# An antibody Fv against the helical face of RelE

The surface covered by this antibody Fv lay along one helix of RelE, a toxin from Bacteroidota, and spread onto the following loop, the N-terminus and a nearby strand. The helix presented lysines at one end, a tyrosine and a leucine in the middle, and a glutamate and a glutamine toward the other end.

Target sequence: MVREIIFFETHFIEFYQKQNAKVKGKIQYVFELLKQVDRVPEKFLKHLTGSNGLYEIRIDYQSNIYRIFCCFDQGKLVVLFNGFQKKT

Starting design: VH: QITLKESGPTLVKPTQTLTLTCSFSGFSLSTKRIGVGWIRQPPGKALEWLALIYHTDSTYHTTSLKTRLTISKDTSKNQVVLTMTNMDPVDTATYYCAREEISDSRLYWGMDIWGQGTTVTVSS VL: ELVLTQPPSVSAAPGQKVTISCSGSSSDFDDLYVSWYQQLPGTAPKLLIYDNNKRPSGIPDRFSGSKSGTSATLGITGLQTGDEADYYCGTLDEDSPEHVFGGGTELTVL

Every verdict on binding came from a prediction, with structures and outcomes alike computed rather than measured. Binder residues carry H: or L: for the heavy or light chain and are numbered sequentially along each, while target residues have no prefix.

In the starting model, CDR-H2 gathered around E32 and Q36, and H:K32 formed a salt bridge with D38. CDR-H3 lay across the helix, and CDR-L3 covered G25, K26 and Y29. Each variant was compared with its parent, the best design up to that point.

## CDR-H3 beside the target's loop

The variant H:S105F came out far behind in the prediction. The serine had only grazed L33, V37 and P41, and with phenylalanine the Fv could not be placed reliably. There may have been too little room for a ring.

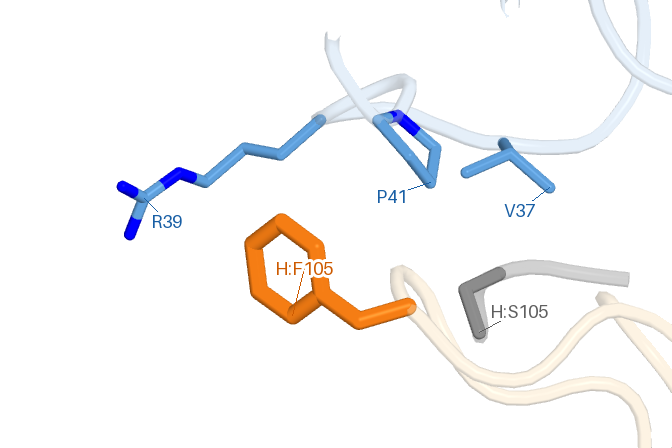
H:S105F with V37, R39 and P41, showing the old side chain in gray, the new one in orange and target residues in blue. Each close-up shows one of several predicted models, with close polar atoms joined by dashes; the text goes by what most predictions agree on, which may be fewer bonds.

Pairing H:D104E with H:S105P also left the design far behind its parent. The aspartate had lain at the fringe of V37 and R39, and the variant gave no dependable binding geometry. Proline might have distorted the loop, but its effect could not be separated from that of the longer acid.

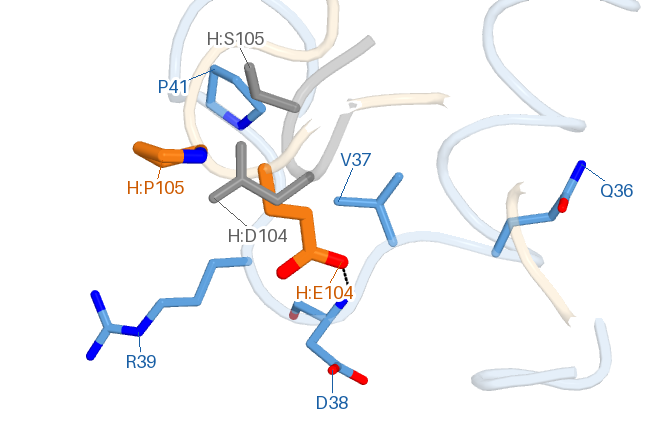
H:D104E and H:S105P with target residues Q36, V37, D38, R39 and P41.

## Along the central helix

With L:P97R, the prediction fell far behind. The proline had rested against G25 and Y29, whereas the arginine variant found no convincing position. Glycine lets a partner come close to a helix, so a long, charged side chain probably fitted poorly there.

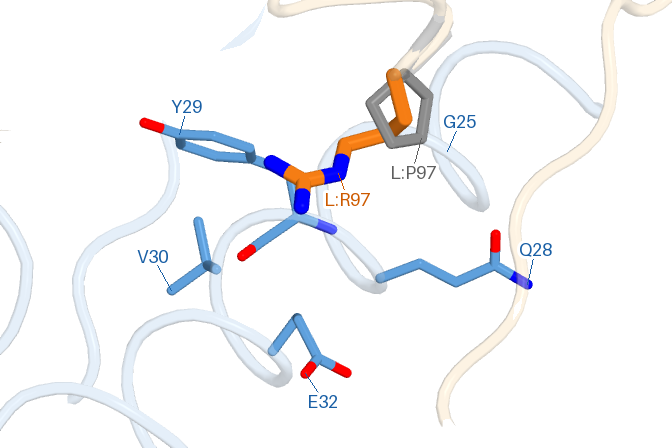
L:P97R, laid onto the parent's pose, with target residues G25, Q28, Y29, V30 and E32.

H:T56D finished far behind as well. The threonine had hydrogen-bonded to E32 while lying against M1 and Q36. The new complex was too uncertain to read, but replacing a hydroxyl donor with a carboxylate next to E32 would be expected to cause repulsion.

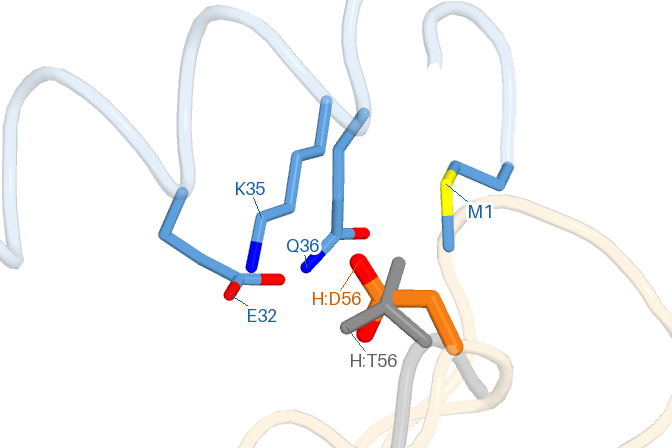
H:T56D, laid onto the parent's pose, with target residues M1, E32, K35 and Q36.

The prediction put H:L107N behind the parent. Leucine had covered Y29, E32 and L33, and the variant had no trustworthy placement. A shorter, polar amide was presumably a poor match for that largely nonpolar patch.

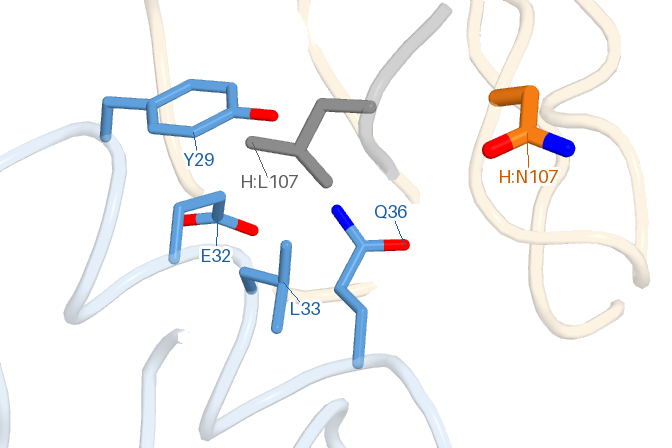
H:L107N, laid onto the parent's pose, with target residues Y29, E32, L33 and Q36.

Together, H:Y60R and L:S96D came out about level with the parent and were not kept. H:Y60 had hydrogen-bonded to E32 and leaned against it, whereas arginine only skimmed Q28, Y29 and E32. L:S96 had brushed G25, and the aspartate formed a salt bridge with K22.

Elsewhere, L:E94 traded its salt bridge with K26 for a backbone hydrogen bond, H:S58 gained packing against E32, and H:L107 reached Q36. Gains and losses may have cancelled, though neither mutation was tested alone.

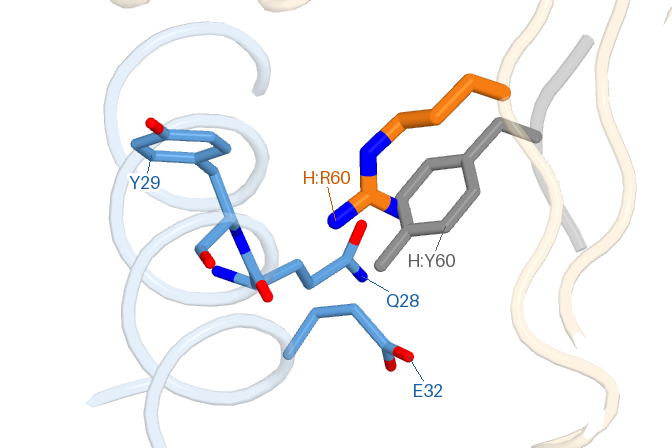
H:Y60R with target residues Q28, Y29 and E32.

## CDR-L3 at the lysine end

L:D95F came out far ahead in the prediction and became the new parent. The aspartate had formed a salt bridge with K26 and touched Y61. Phenylalanine gave up that charge pair and settled against K22, K26 and Y61. Nearby, L:D28 gained a salt bridge with K22, and L:P97 exchanged its contact with Y29 for one with Q28.

Lysine carries its charge on a long hydrocarbon stem, and these stems, together with Y61, plausibly made a good bed for an aromatic ring. Neighbouring acids on the binder could still pair with the charged tips.

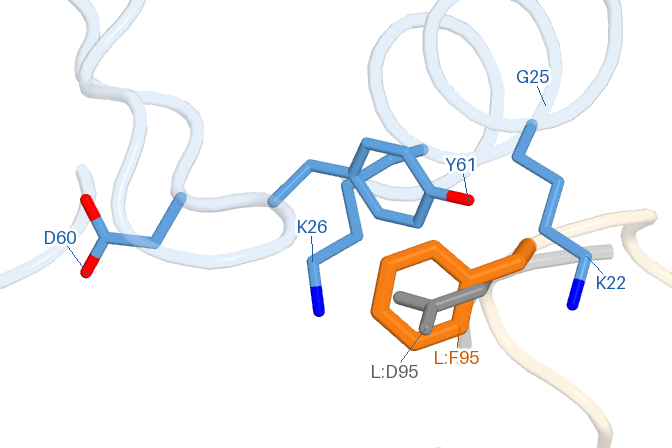
L:D95F with target residues K22, G25, K26, D60 and Y61.

On this new parent, L:E94P fell behind. The glutamate had made a salt bridge with K26 and a hydrogen bond to Y29. Proline kept the packing against Y29 and made a main-chain hydrogen bond with K26, while L:P97 regained Y29. Those contacts apparently did not repay the loss of the carboxylate.

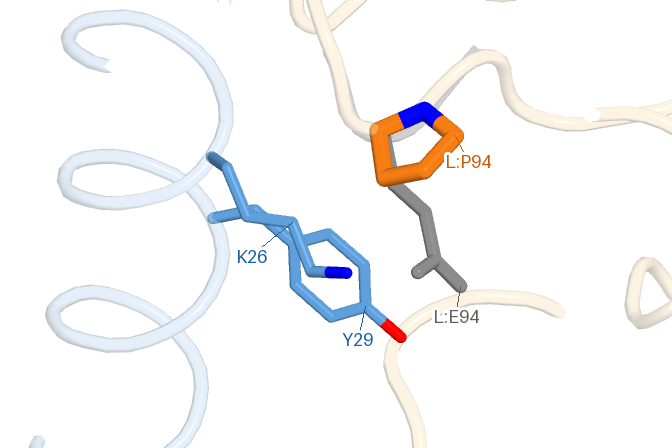
L:E94P with target residues K26 and Y29.

## The helix from K26 to Q36

Tried again, now alongside L:F95, H:L107N landed far behind in the prediction. In this parent the leucine had touched Y29, E32, L33 and Q36, but asparagine held no lasting contact with the target. H:I102 also lost Q36, although L:E94 gained a main-chain hydrogen bond with K26 and L:P97 picked up Y29. The leucine seemed to help seat CDR-H3 on the helix.

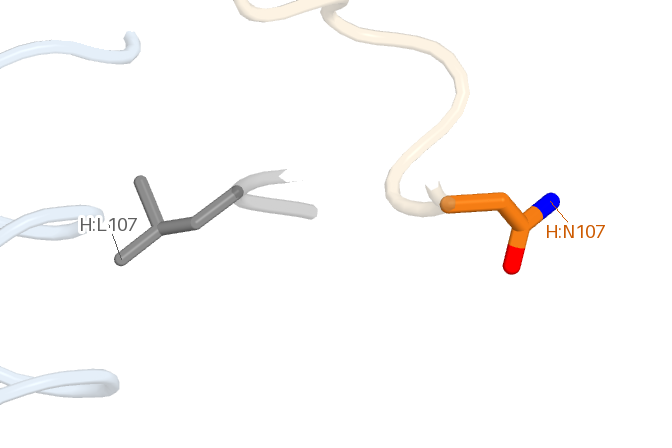
H:L107N, with the parent laid onto the new pose and no target residue near enough to draw.

H:Y54M trailed the parent by a wide margin. The tyrosine had lain against E32 and Q36, and methionine yielded no reliable complex. A flexible side chain, even a hydrophobic one, probably could not replace the broad, flat ring.

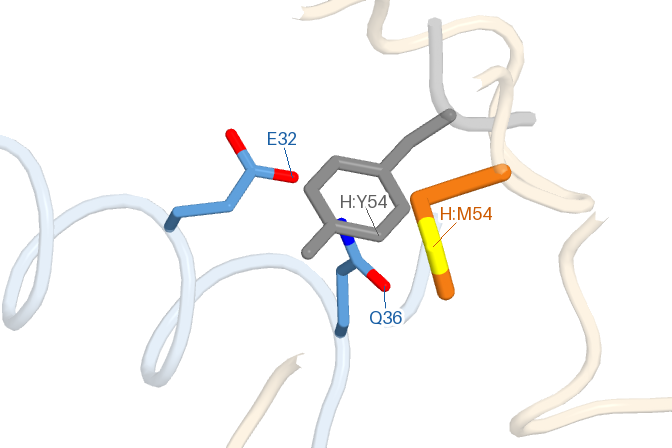
H:Y54M with target residues E32 and Q36.

For L:E94M, the predicted outcome was again far behind. Methionine lay against K26 and Y29 and made a main-chain hydrogen bond with K26, but the salt bridge and the hydrogen bond to Y29 were gone. As with proline, this suggested that the position needed its polar interactions. The contacts did not explain why methionine cost more.

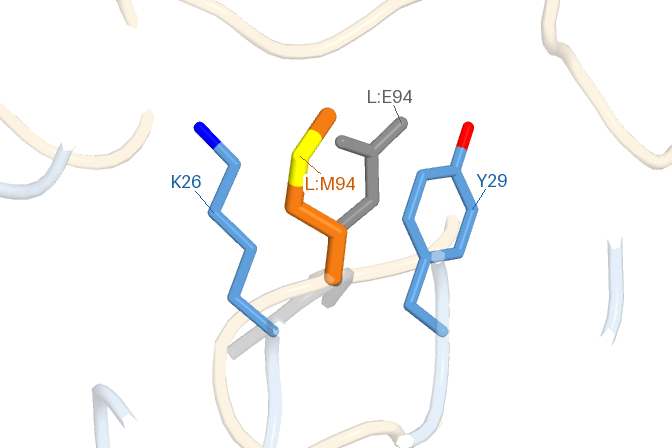
L:E94M with target residues K26 and Y29.

## The heavy chain around Q36 and the following loop

H:S105I came out behind its parent. Serine had by then been resting against P41, whereas isoleucine made only glancing contact with R39 and P41. H:R33 gained a contact with Q36 as H:I102 lost one. Taken with the phenylalanine result, this hinted that added bulk here disturbed the loop's fit.

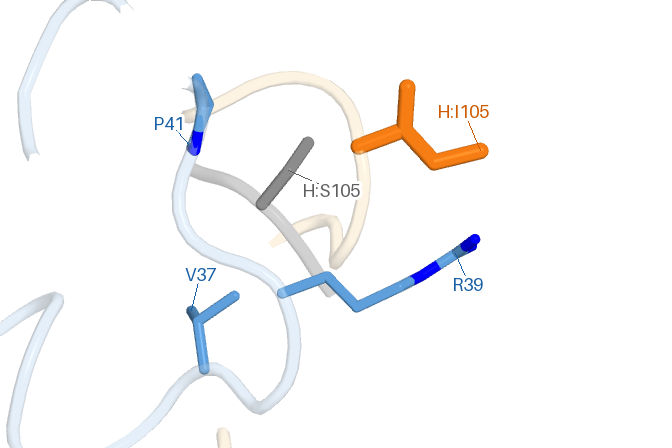
H:S105I with target residues V37, R39 and P41.

The variant carrying H:I34F dropped far behind in the prediction. Isoleucine had scarcely reached Q36, yet with phenylalanine the Fv lost any dependable placement. Direct contacts did not explain this, although the larger residue may have upset the shape of CDR-H1.

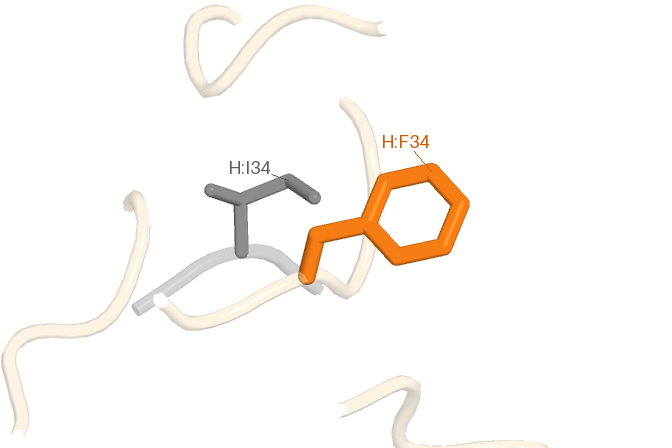
H:I34F, with no target residue near enough to draw.

Combining H:Y54W with H:G110V put the design ahead in the prediction, and both mutations were carried forward. Tryptophan covered E32 and Q36 as tyrosine had, and neither H:G110 nor H:V110 kept a consistent contact with the target.

The contacts changed around them. H:R33 gained a backbone hydrogen bond to Q36 and lost the salt bridge it had made with D38 in the parent. H:I102 reached L33 and V37, while H:L107 lost its packing against Y29 and E32. The larger ring, a valine that reshaped CDR-H3, or both could have caused this rearrangement, so neither mutation could be credited alone.

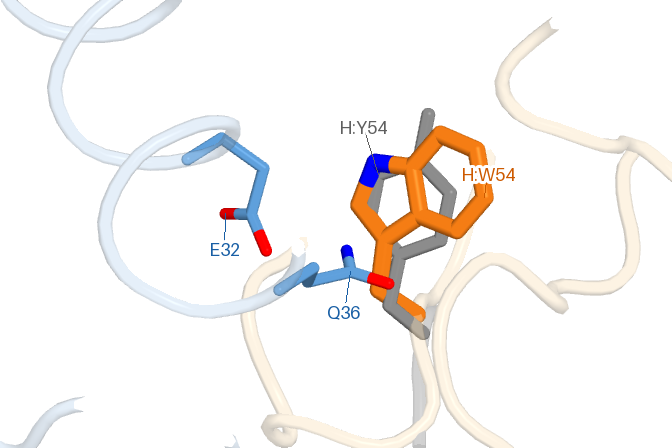
H:Y54W with target residues E32 and Q36.

From that parent, H:W54T came out far behind. With threonine in place of the ring that had covered E32 and Q36, no credible complex emerged. Like the methionine result, this pointed to a need for an aromatic side chain.

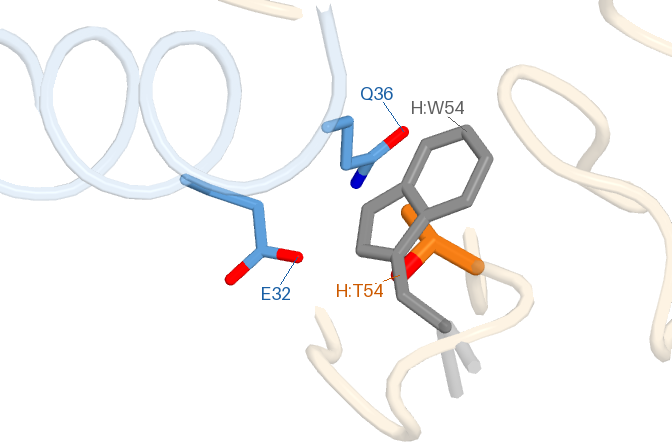
H:W54T with target residues E32 and Q36.

## The whole interface

The best design carried L:D95F, H:Y54W and H:G110V. It came out far ahead of the start in the prediction, with a confidently modelled interface.

Final design: VH: QITLKESGPTLVKPTQTLTLTCSFSGFSLSTKRIGVGWIRQPPGKALEWLALIWHTDSTYHTTSLKTRLTISKDTSKNQVVLTMTNMDPVDTATYYCAREEISDSRLYWVMDIWGQGTTVTVSS VL: ELVLTQPPSVSAAPGQKVTISCSGSSSDFDDLYVSWYQQLPGTAPKLLIYDNNKRPSGIPDRFSGSKSGTSATLGITGLQTGDEADYYCGTLDEFSPEHVFGGGTELTVL

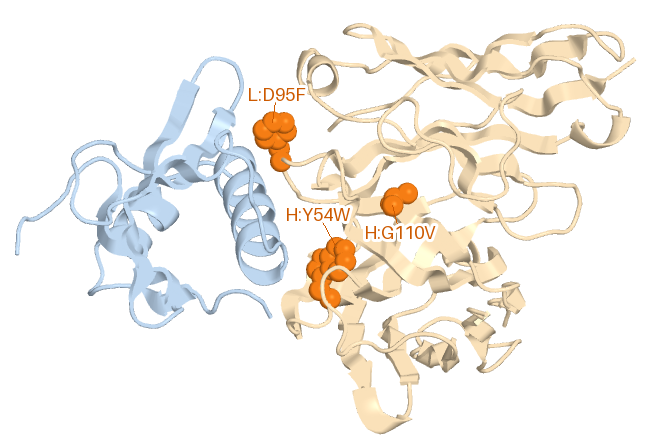
The final complex, with the target in pale blue, the binder in pale orange and the side chains that differ from the start as orange spheres.

At the lysine end of the helix, the predictions favored an aromatic ring supported by acids. L:F95 lay against K22, K26 and Y61, while L:D28 and L:E94 paired with the lysine charges. In the middle they favored nonpolar cover, with the compact L:P97 over G25 and Y29, joined at Y29 by L:L92 and H:W109. H:L107 ended up against L33, V37, P41 and F44, with H:I102 also on L33 and V37.

Around E32 and Q36, the favored arrangement was an aromatic ring at H:54 surrounded by hydrogen-bonding side chains. H:T56, H:S58 and H:Y60 engaged E32, and H:H55 engaged Q36 and the M1 backbone, while H:K32 paired with D38 beyond them. Several of these positions were never varied, so their roles rested on modelled contacts alone.

The predictions argued against bulky replacements for H:S105, H:I34 or L:P97, an acid at H:56 and a polar amide at H:107. They also disfavored giving up the carboxylate at L:94 or the ring at H:54.